Nanobody design against the enamine deaminase RidA

The target is the enamine deaminase RidA from Actinomycetes.

Target sequence: MGVELVRGVKLSDVAEYAYASAVRGVVFTAGACPLDEEGRTVAVGDYVGQARQVMANLEVALRAAGSSLDGVAKTTVYVRSSEQADLVAVWKVVRAAFGGHDAPSTLLGVAALGYDDQLVEVEAVAVRH

Starting nanobody, numbered sequentially along the chain: EVQLVESGGGLVQAGGSLRLSCAASGFTISDKDMTWYRQAPGKEREWVAAIFKGDVPIYADSVKGRFTISRDNSKNTVYLQMNSLKPEDTAVYYCNVHLITSKGFVKSYWGQGTQVTVSS

Folding the sequences together gives this model.
């Protein structure tokens, strides 16, 4: 009984990692990044636009792993900023995307993220349906 | 053939009101996150308001309290009610959605925009 790496995820192929893994029905996603199909950062300079792309990409990864946003047990939200207003703007998008499912979350400002022009990243722990 | 068509723009005096419409075709808006952006001459495009599933709205600080986003699922249309307009609201207003394509990727779709001009 080992770790399953989820393959065939319909997100860009620039990632050097699996977009999700599963262990005993628990799903761990890679941090979803604001990348388009070609692996380019979208909505440069736009926290809300990037958060929207990140949440869409996260949902794709979760569904590929046999879960959904409703299956999320925990999120961690990373925002490249030292300004609380930027964190709050991103949080509004993330919170709204979950609707009535208010799973525990951590919201952090960070100095840098891994892709060019990246402002937002969200990772999740979820359960399979 | 996803399409978004904005309308309702025009010339209005400061303090006035306009209601913008974004008519969607090729998909159903009821469970989608729909966003209004604007772009003033010489400036970068900026988000203005978004409406999420469950009709949860968010607003940019510069428009909060003056603008209201809503949708009518029976008409597959999103609205932006703009009150207390200021000259700095002058811009082309665009509607935007992210959809999963037939290939399974997330793609962003934009309308062609509608001009709003607020005279002082």
């Amino acid at each position: 009984m080992g770790v399953e790496l989820v393959r065939g995820v319909k997100l860009s192929d620039v990632a050097e990692y699996a977009y999700a893994s599963a262990v005993r029905g628990v799903v761990f996603t890679a941090g979803a990044c604001p990348l388009d199909e070609e692996g380019r950062t979208v909505a440069v300079g736009d926290y809300v636009g990037q958060a929207r792309q990140v949440m869409a990409n996260l949902e794709v990864a979760l569904r590929a792993a046999g879960s959904s946003l409703d299956g999320v047990a925990k999120t961690t939200v990373y925002v490249r900023s030292s300004e609380q207003a930027d964190l709050v703007a991103v949080w509004k998008v993330v919170r709204a995307a979950f609707g009535g499912h208010d799973a525990p979350s951590t919201l952090l400002g960070v100095a840098a993220l891994g892709y060019d022009d990246q402002l937002v990243e969200v990772e999740a722990v979820a359960v399979r349906h | 053939e996803v399409q978004l068509v904005e309308s309702g723009g025009g010339l209005v005096q400061a303090g006035g009101s306009l209601r913008l419409s974004c008519a969607a075709s090729g998909f159903t808006i009821s469970d989608k996150d729909m966003t209004w952006y604007r772009q003033a001459p010489g400036k970068e495009r900026e988000w203005v308001a978004a409406i999420f599933k469950g009709d949860v709205p968010i607003y940019a600080d510069s428009v909060k309290g003056r603008f209201t986003i809503s949708r009518d699922n029976s008409k597959n249309t999103v609205y932006l009610q703009m009150n207390s307009l200021k000259p700095e609201d002058t811009a082309v207003y665009y509607c935007n959605v992210h959809l999963i394509t037939s290939k399974g990727f997330v793609k962003s779709y934009w309308g062609q925009g509608t001009q709003v001009t607020v005279s002082s």

All structures and outcomes here come from computed predictions of the interface, not from measurement.

1. Problem: How does the starting nanobody fare with H to L at position 98, in CDR3? Solution: The variant comes out ahead in the prediction and becomes the reference, the design on which further changes are made and judged. H98 lies against target R52 and Q53, while L98 keeps only R52. Leucine may suit the nonpolar stretch of that arginine's side chain better than a polar ring does.

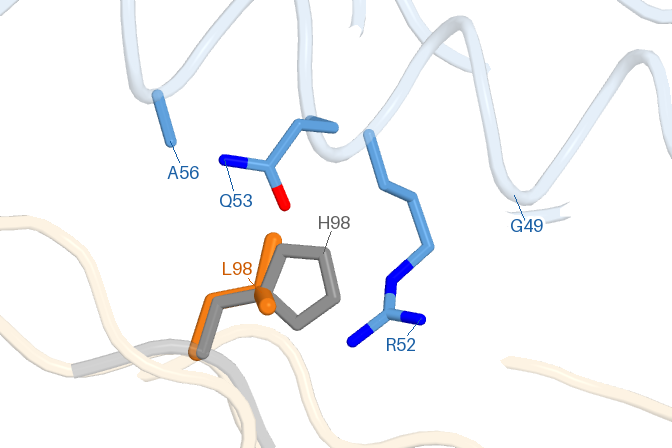
H to L at position 98, with the old side chain gray, the new one orange, and target G49, R52, Q53 and A56 blue. In every panel, a dashed line is a polar contact in that particular model; the description keeps to bonds found in a majority of the models.

2. Problem: What follows from T to E at position 35 and V to D at position 97? Solution: Predicted affinity falls sharply. In the reference, T35 in CDR1 hydrogen-bonds to target R52 and rests against it, while V97 only grazes it. The variant cannot be placed reliably on the target, so no contacts explain the loss, but adding acids near an arginine evidently guarantees no gain.

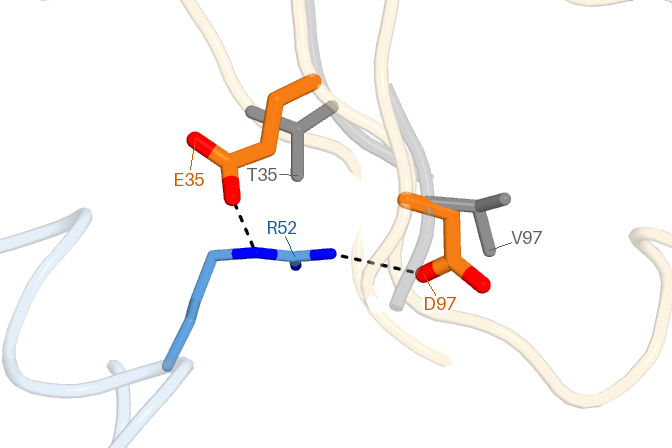
T to E at position 35 and V to D at position 97, beside target R52.

3. Problem: What does F to H at position 105 do? Solution: The prediction is about level, and F105 stays. This CDR3 phenylalanine touches target loop residues K10, L11 and E37. Histidine gives up L11 but adds a hydrogen bond to E37, plausibly an even trade.

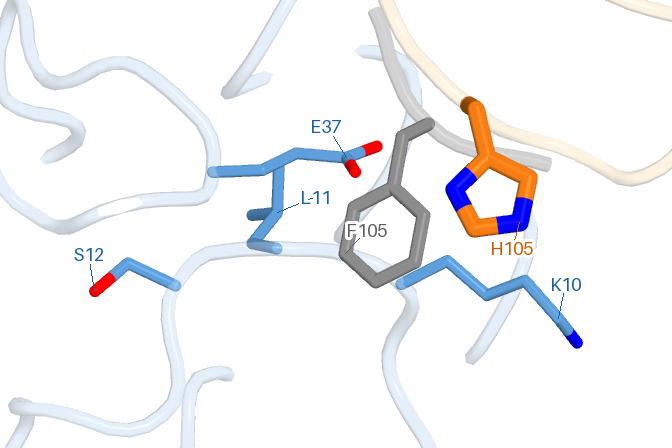
F to H at position 105, with target K10, L11, S12 and E37.

4. Problem: How do D to N at position 33 and L to N at position 98 compare with the reference? Solution: The variant is far inferior by the score. Position 33 only brushes target R52 either way, whereas N98 trades leucine's packing against R52 for glancing contact with R52 and Q53. That loss is the likelier cause, though removing a negative charge near the arginine could also matter.

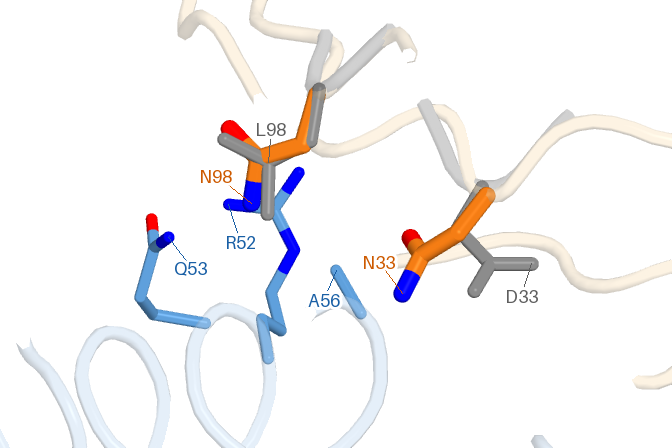
L to N at position 98 and D to N at position 33, with target R52, Q53 and A56.

5. Problem: What happens with F to M at position 52, in CDR2? Solution: Predicted affinity hardly moves, so the reference stands. Methionine covers the same target helix residues as phenylalanine, V93 and A96, and binder L98 picks up target Q53. This nonpolar patch does not appear to require an aromatic ring.

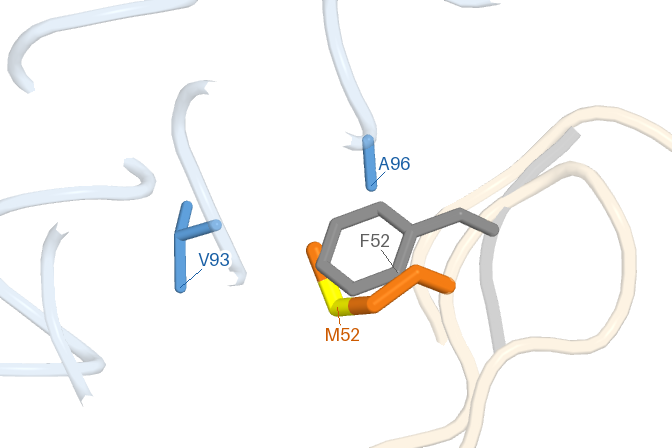
F to M at position 52, against target V93 and A96.

6. Problem: What about F to Y at position 52? Solution: This variant comes out far behind in the prediction. Y52 sits against target V48 and R52 instead of V93 and A96, and binder framework residue Y37 loses its hydrogen bond to target D46. The added hydroxyl may fit the nonpolar patch poorly and push the binder into another arrangement.

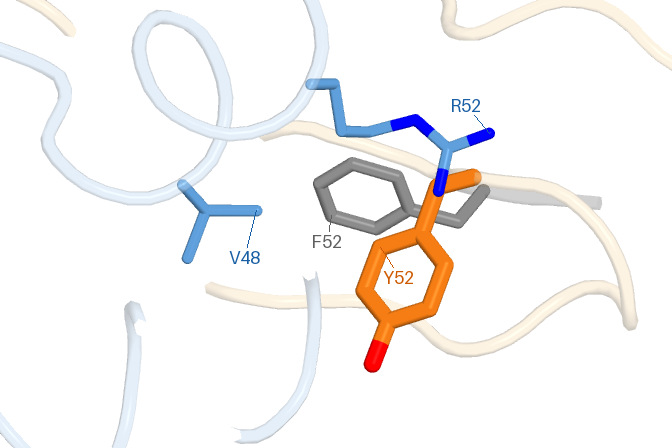
F to Y at position 52, with the old binder laid onto the new pose, beside target V48 and R52.

7. Problem: What comes of F to S at position 52 with F to P at position 105? Solution: The result is a much poorer predicted binder. S52 keeps target A96 but loses V93, and P105 keeps target E37 but loses K10 and L11. Both changes remove nonpolar surface, and their shares of the loss cannot be separated.

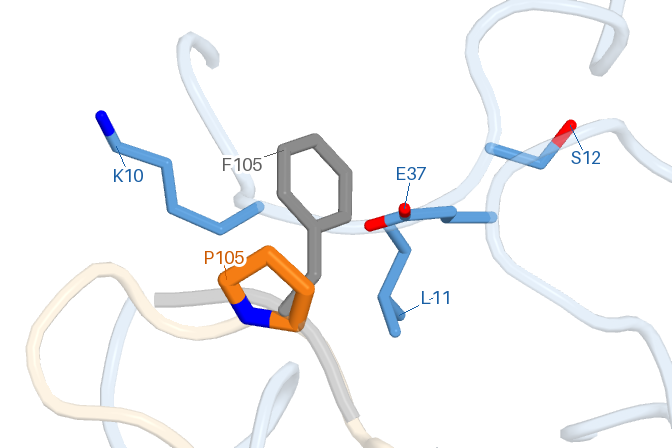
F to P at position 105, with target K10, L11, S12 and E37.

8. Problem: How does the design respond to N to R at position 96 and L to V at position 98? Solution: Predicted affinity drops steeply. Both original residues engage target R52, N96 through a hydrogen bond and L98 through packing. No trustworthy arrangement emerges for the variant, so repulsion between the new arginine and target R52 is only a possibility.

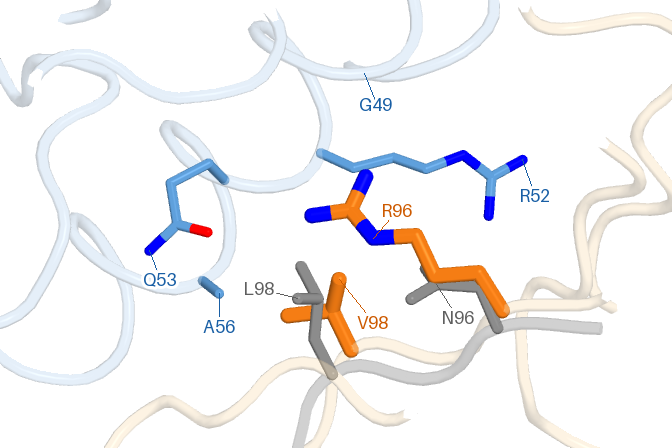
L to V at position 98 and N to R at position 96, near target R52, Q53 and A56.

9. Problem: What is the effect of F to V at position 52? Solution: The variant is inferior by the score. V52 reaches target A96 but not V93, and binder T35 no longer packs against target R52. New contacts, from binder L98 to target Q53 and a backbone hydrogen bond between binder K103 and target K10, do not compensate. Valine is probably too short to span the patch.

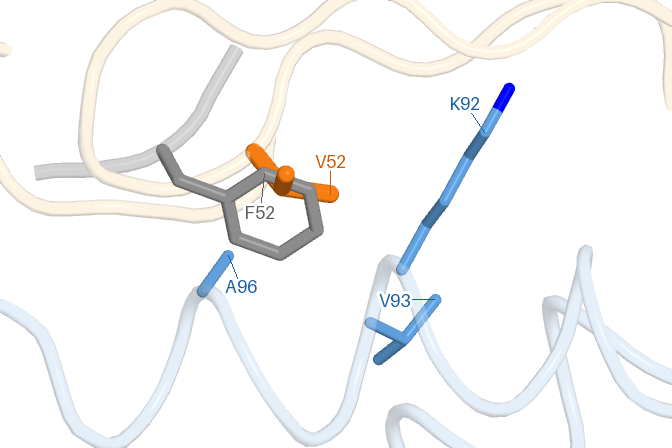
F to V at position 52, with target K92, V93 and A96.

10. Problem: Where do I to E at position 58 and N to R at position 96 leave the design? Solution: It comes out far behind in the prediction. In the reference, I58 in CDR2 leans on target K92 and N96 hydrogen-bonds to target R52, but the variant's placement is too uncertain to read. Both variants carrying R96 share this uncertainty, which casts suspicion on that arginine without isolating it.

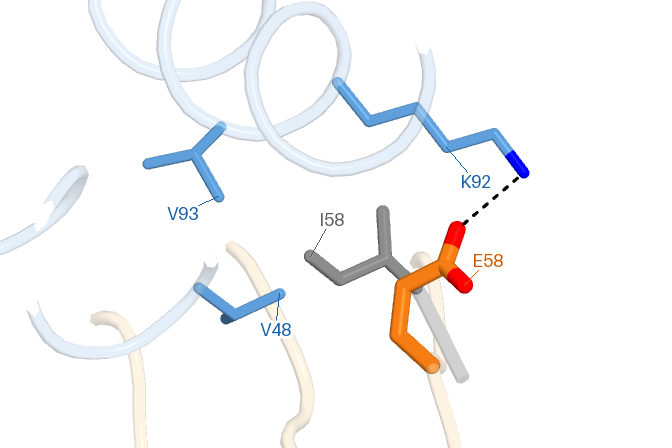
I to E at position 58, with target V48, K92 and V93.

11. Problem: What follows from F to L at position 52 and K to R at position 53? Solution: Predicted affinity rises, and both changes enter the reference. L52 holds target V93 and A96 and adds K92. Where K53 has no lasting contact, R53 rests on target A96 and hydrogen-bonds to the backbone of A97. Binder L98 also gains target Q53, and binder K64 no longer sits near the like charge of target K92. Either change, or both, could account for the gain.

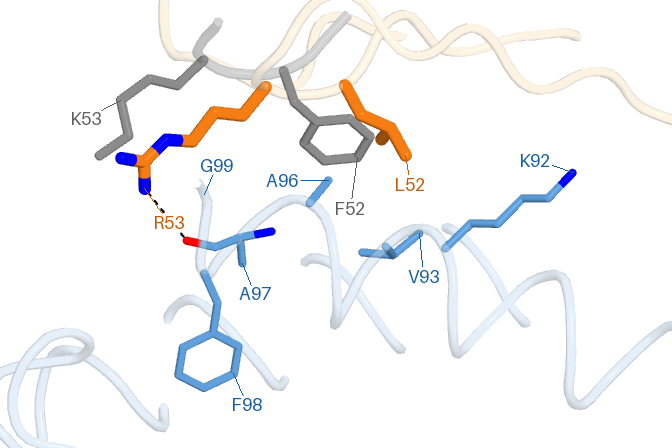
F to L at position 52 and K to R at position 53, with target K92, V93, A96 and A97.

12. Problem: How do T to W at position 35 and I to Y at position 100 fare? Solution: They make a far poorer predicted binder. W35 touches target V48 and R52 but lacks threonine's hydrogen bond to R52. In CDR3, I100 lies on target E59 and V60, whereas Y100 meets V60 and R63. Binder Y37 switches its hydrogen bond from target D46 to R52, and binder L52 loses target K92 and V93. The added bulk seems to displace the binder, despite a new salt bridge from its R53 to target E59.

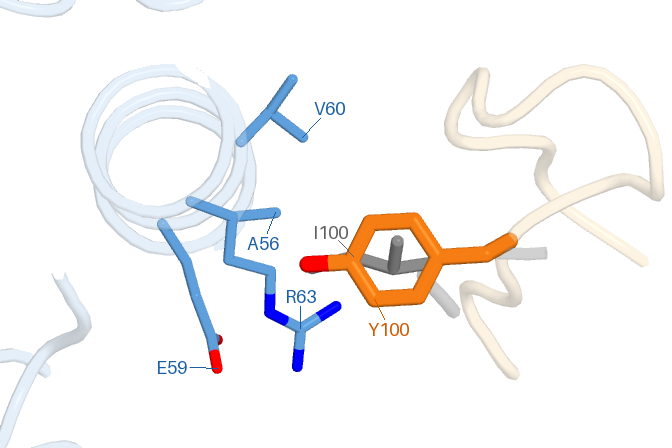
I to Y at position 100, with target A56, E59, V60 and R63.

13. Problem: What happens with D to A at position 33 and L to F at position 52? Solution: By the score, the variant is greatly inferior. A33 loses aspartate's faint contacts with target R52 and V93, and F52 exchanges target K92 for A97. Binder Y37 again moves from target D46 to R52, while binder I58 and L98 lose target V48 and Q53, respectively. Since earlier references accommodate F52, D33 may matter more than its contacts suggest, though it is never changed alone.

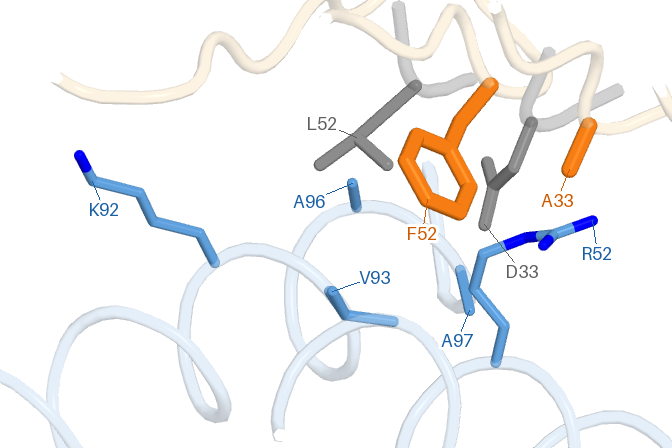
L to F at position 52 and D to A at position 33, with target R52, K92, V93, A96 and A97.

14. Problem: What does F to L at position 105 do? Solution: The two designs are roughly tied in the prediction, and F105 is kept. In this reference F105 packs only against target K10, and leucine does the same, so the ring appears dispensable.

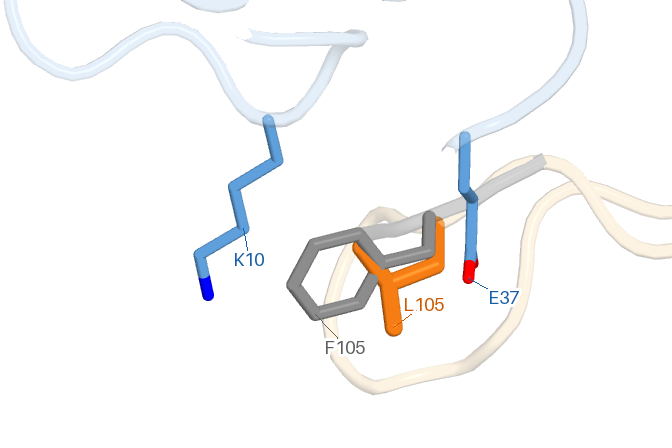
F to L at position 105, beside target K10 and E37.

15. Problem: What comes of T to Y at position 35 and I to D at position 100? Solution: Predicted affinity falls a long way. Y35 meets target V48 and R52 without threonine's hydrogen bond, and D100 replaces packing against target E59 and V60 with a salt bridge to R63. Binder L52 loses target K92 and V93, and binder R53 trades its bond to target A97 for a salt bridge to E59. The new charge pairs apparently cannot replace the lost fit.

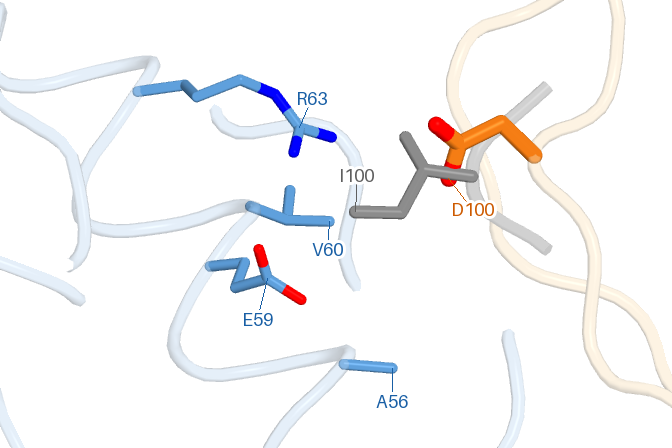
I to D at position 100, with target A56, E59, V60 and R63.

16. Problem: How do L to I at position 98 and K to E at position 103 compare with the reference? Solution: The variant is superior by the score, and both changes are carried forward. The contacts do not explain why: I98 still lies against target R52 and Q53, and E103 keeps the backbone hydrogen bond with target K10. A negative charge near that lysine may help, as may isoleucine's shape.

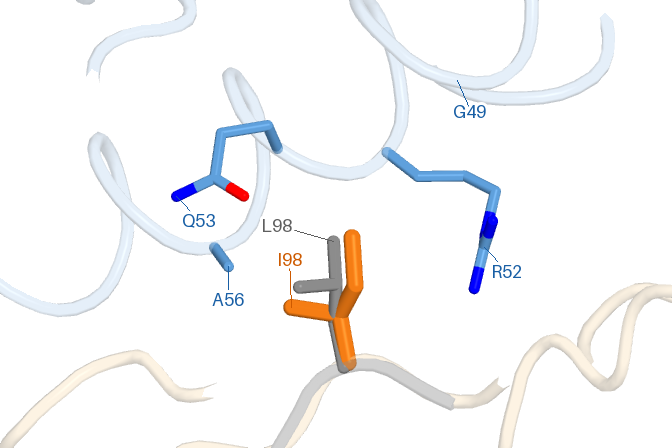
L to I at position 98, with target G49, R52, Q53 and A56.

17. Problem: What is the effect of L to E at position 52 and N to Q at position 96? Solution: The variant lands far behind in the prediction, and the reference stands. E52 forms a salt bridge with target R52 and still touches V93 and A96, but loses K92. The longer Q96 drops asparagine's hydrogen bond to target R52, and binder T35 stops packing there. A charge on the nonpolar patch and a disturbed hold on the arginine could both contribute.

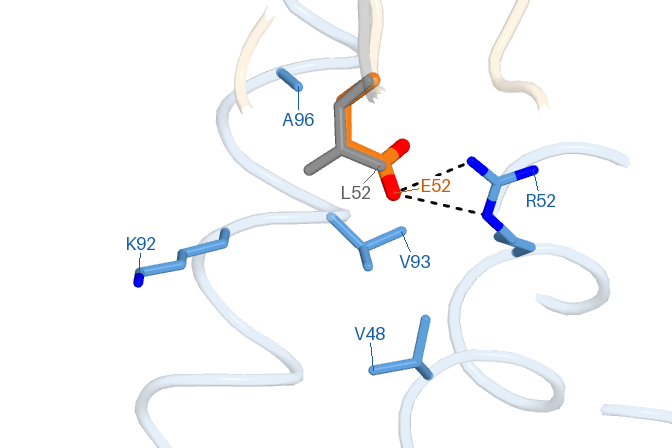
L to E at position 52, with target V48, R52, K92, V93 and A96.

The best design overall is variant 16, a far better predicted binder than the start, with a confidently modelled interface. It carries F to L at position 52, K to R at position 53, H to I at position 98 and K to E at position 103.

Final sequence: EVQLVESGGGLVQAGGSLRLSCAASGFTISDKDMTWYRQAPGKEREWVAAILRGDVPIYADSVKGRFTISRDNSKNTVYLQMNSLKPEDTAVYYCNVILITSEGFVKSYWGQGTQVTVSS

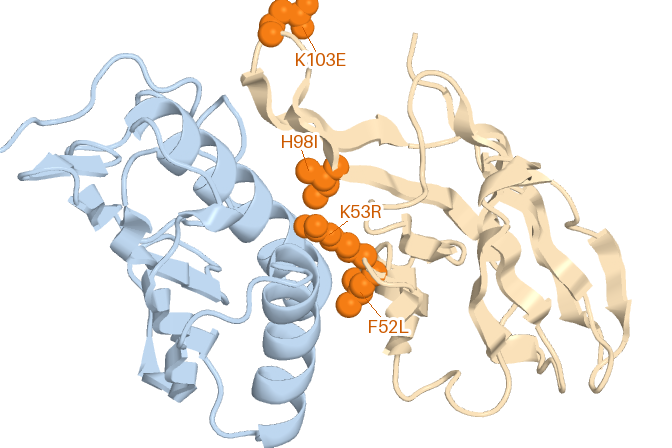
The whole final complex, with the target pale blue, the binder pale orange and the side chains that differ from the start as orange spheres.

The predictions favor a binder that surrounds target R52 with compact hydrogen-bonding side chains, T35 and N96, and an aliphatic leucine or isoleucine at position 98. Over target V93 and A96, they favor a nonpolar residue at binder position 52 that is long enough to reach both, with leucine accompanied by R53 faring best.

Around this core, binder Y37 hydrogen-bonds to target D46. Nonpolar side chains supply further packing: binder W47 and I58 cover target V48 and K92, and binder I100 and V106 cover target E59, V60 and A56. Near target K10, binder position 103 accepts glutamate, and position 105 tolerates phenylalanine, histidine or leucine.

The predictions disfavor tyrosine or valine at binder position 52. On the less direct evidence of paired changes, they also discourage serine or glutamate there, bulky or acidic residues at 35, longer ones at 96, asparagine at 98, and replacing D33 or I100. They do not reward salt bridges gained at the expense of existing packing and hydrogen bonds.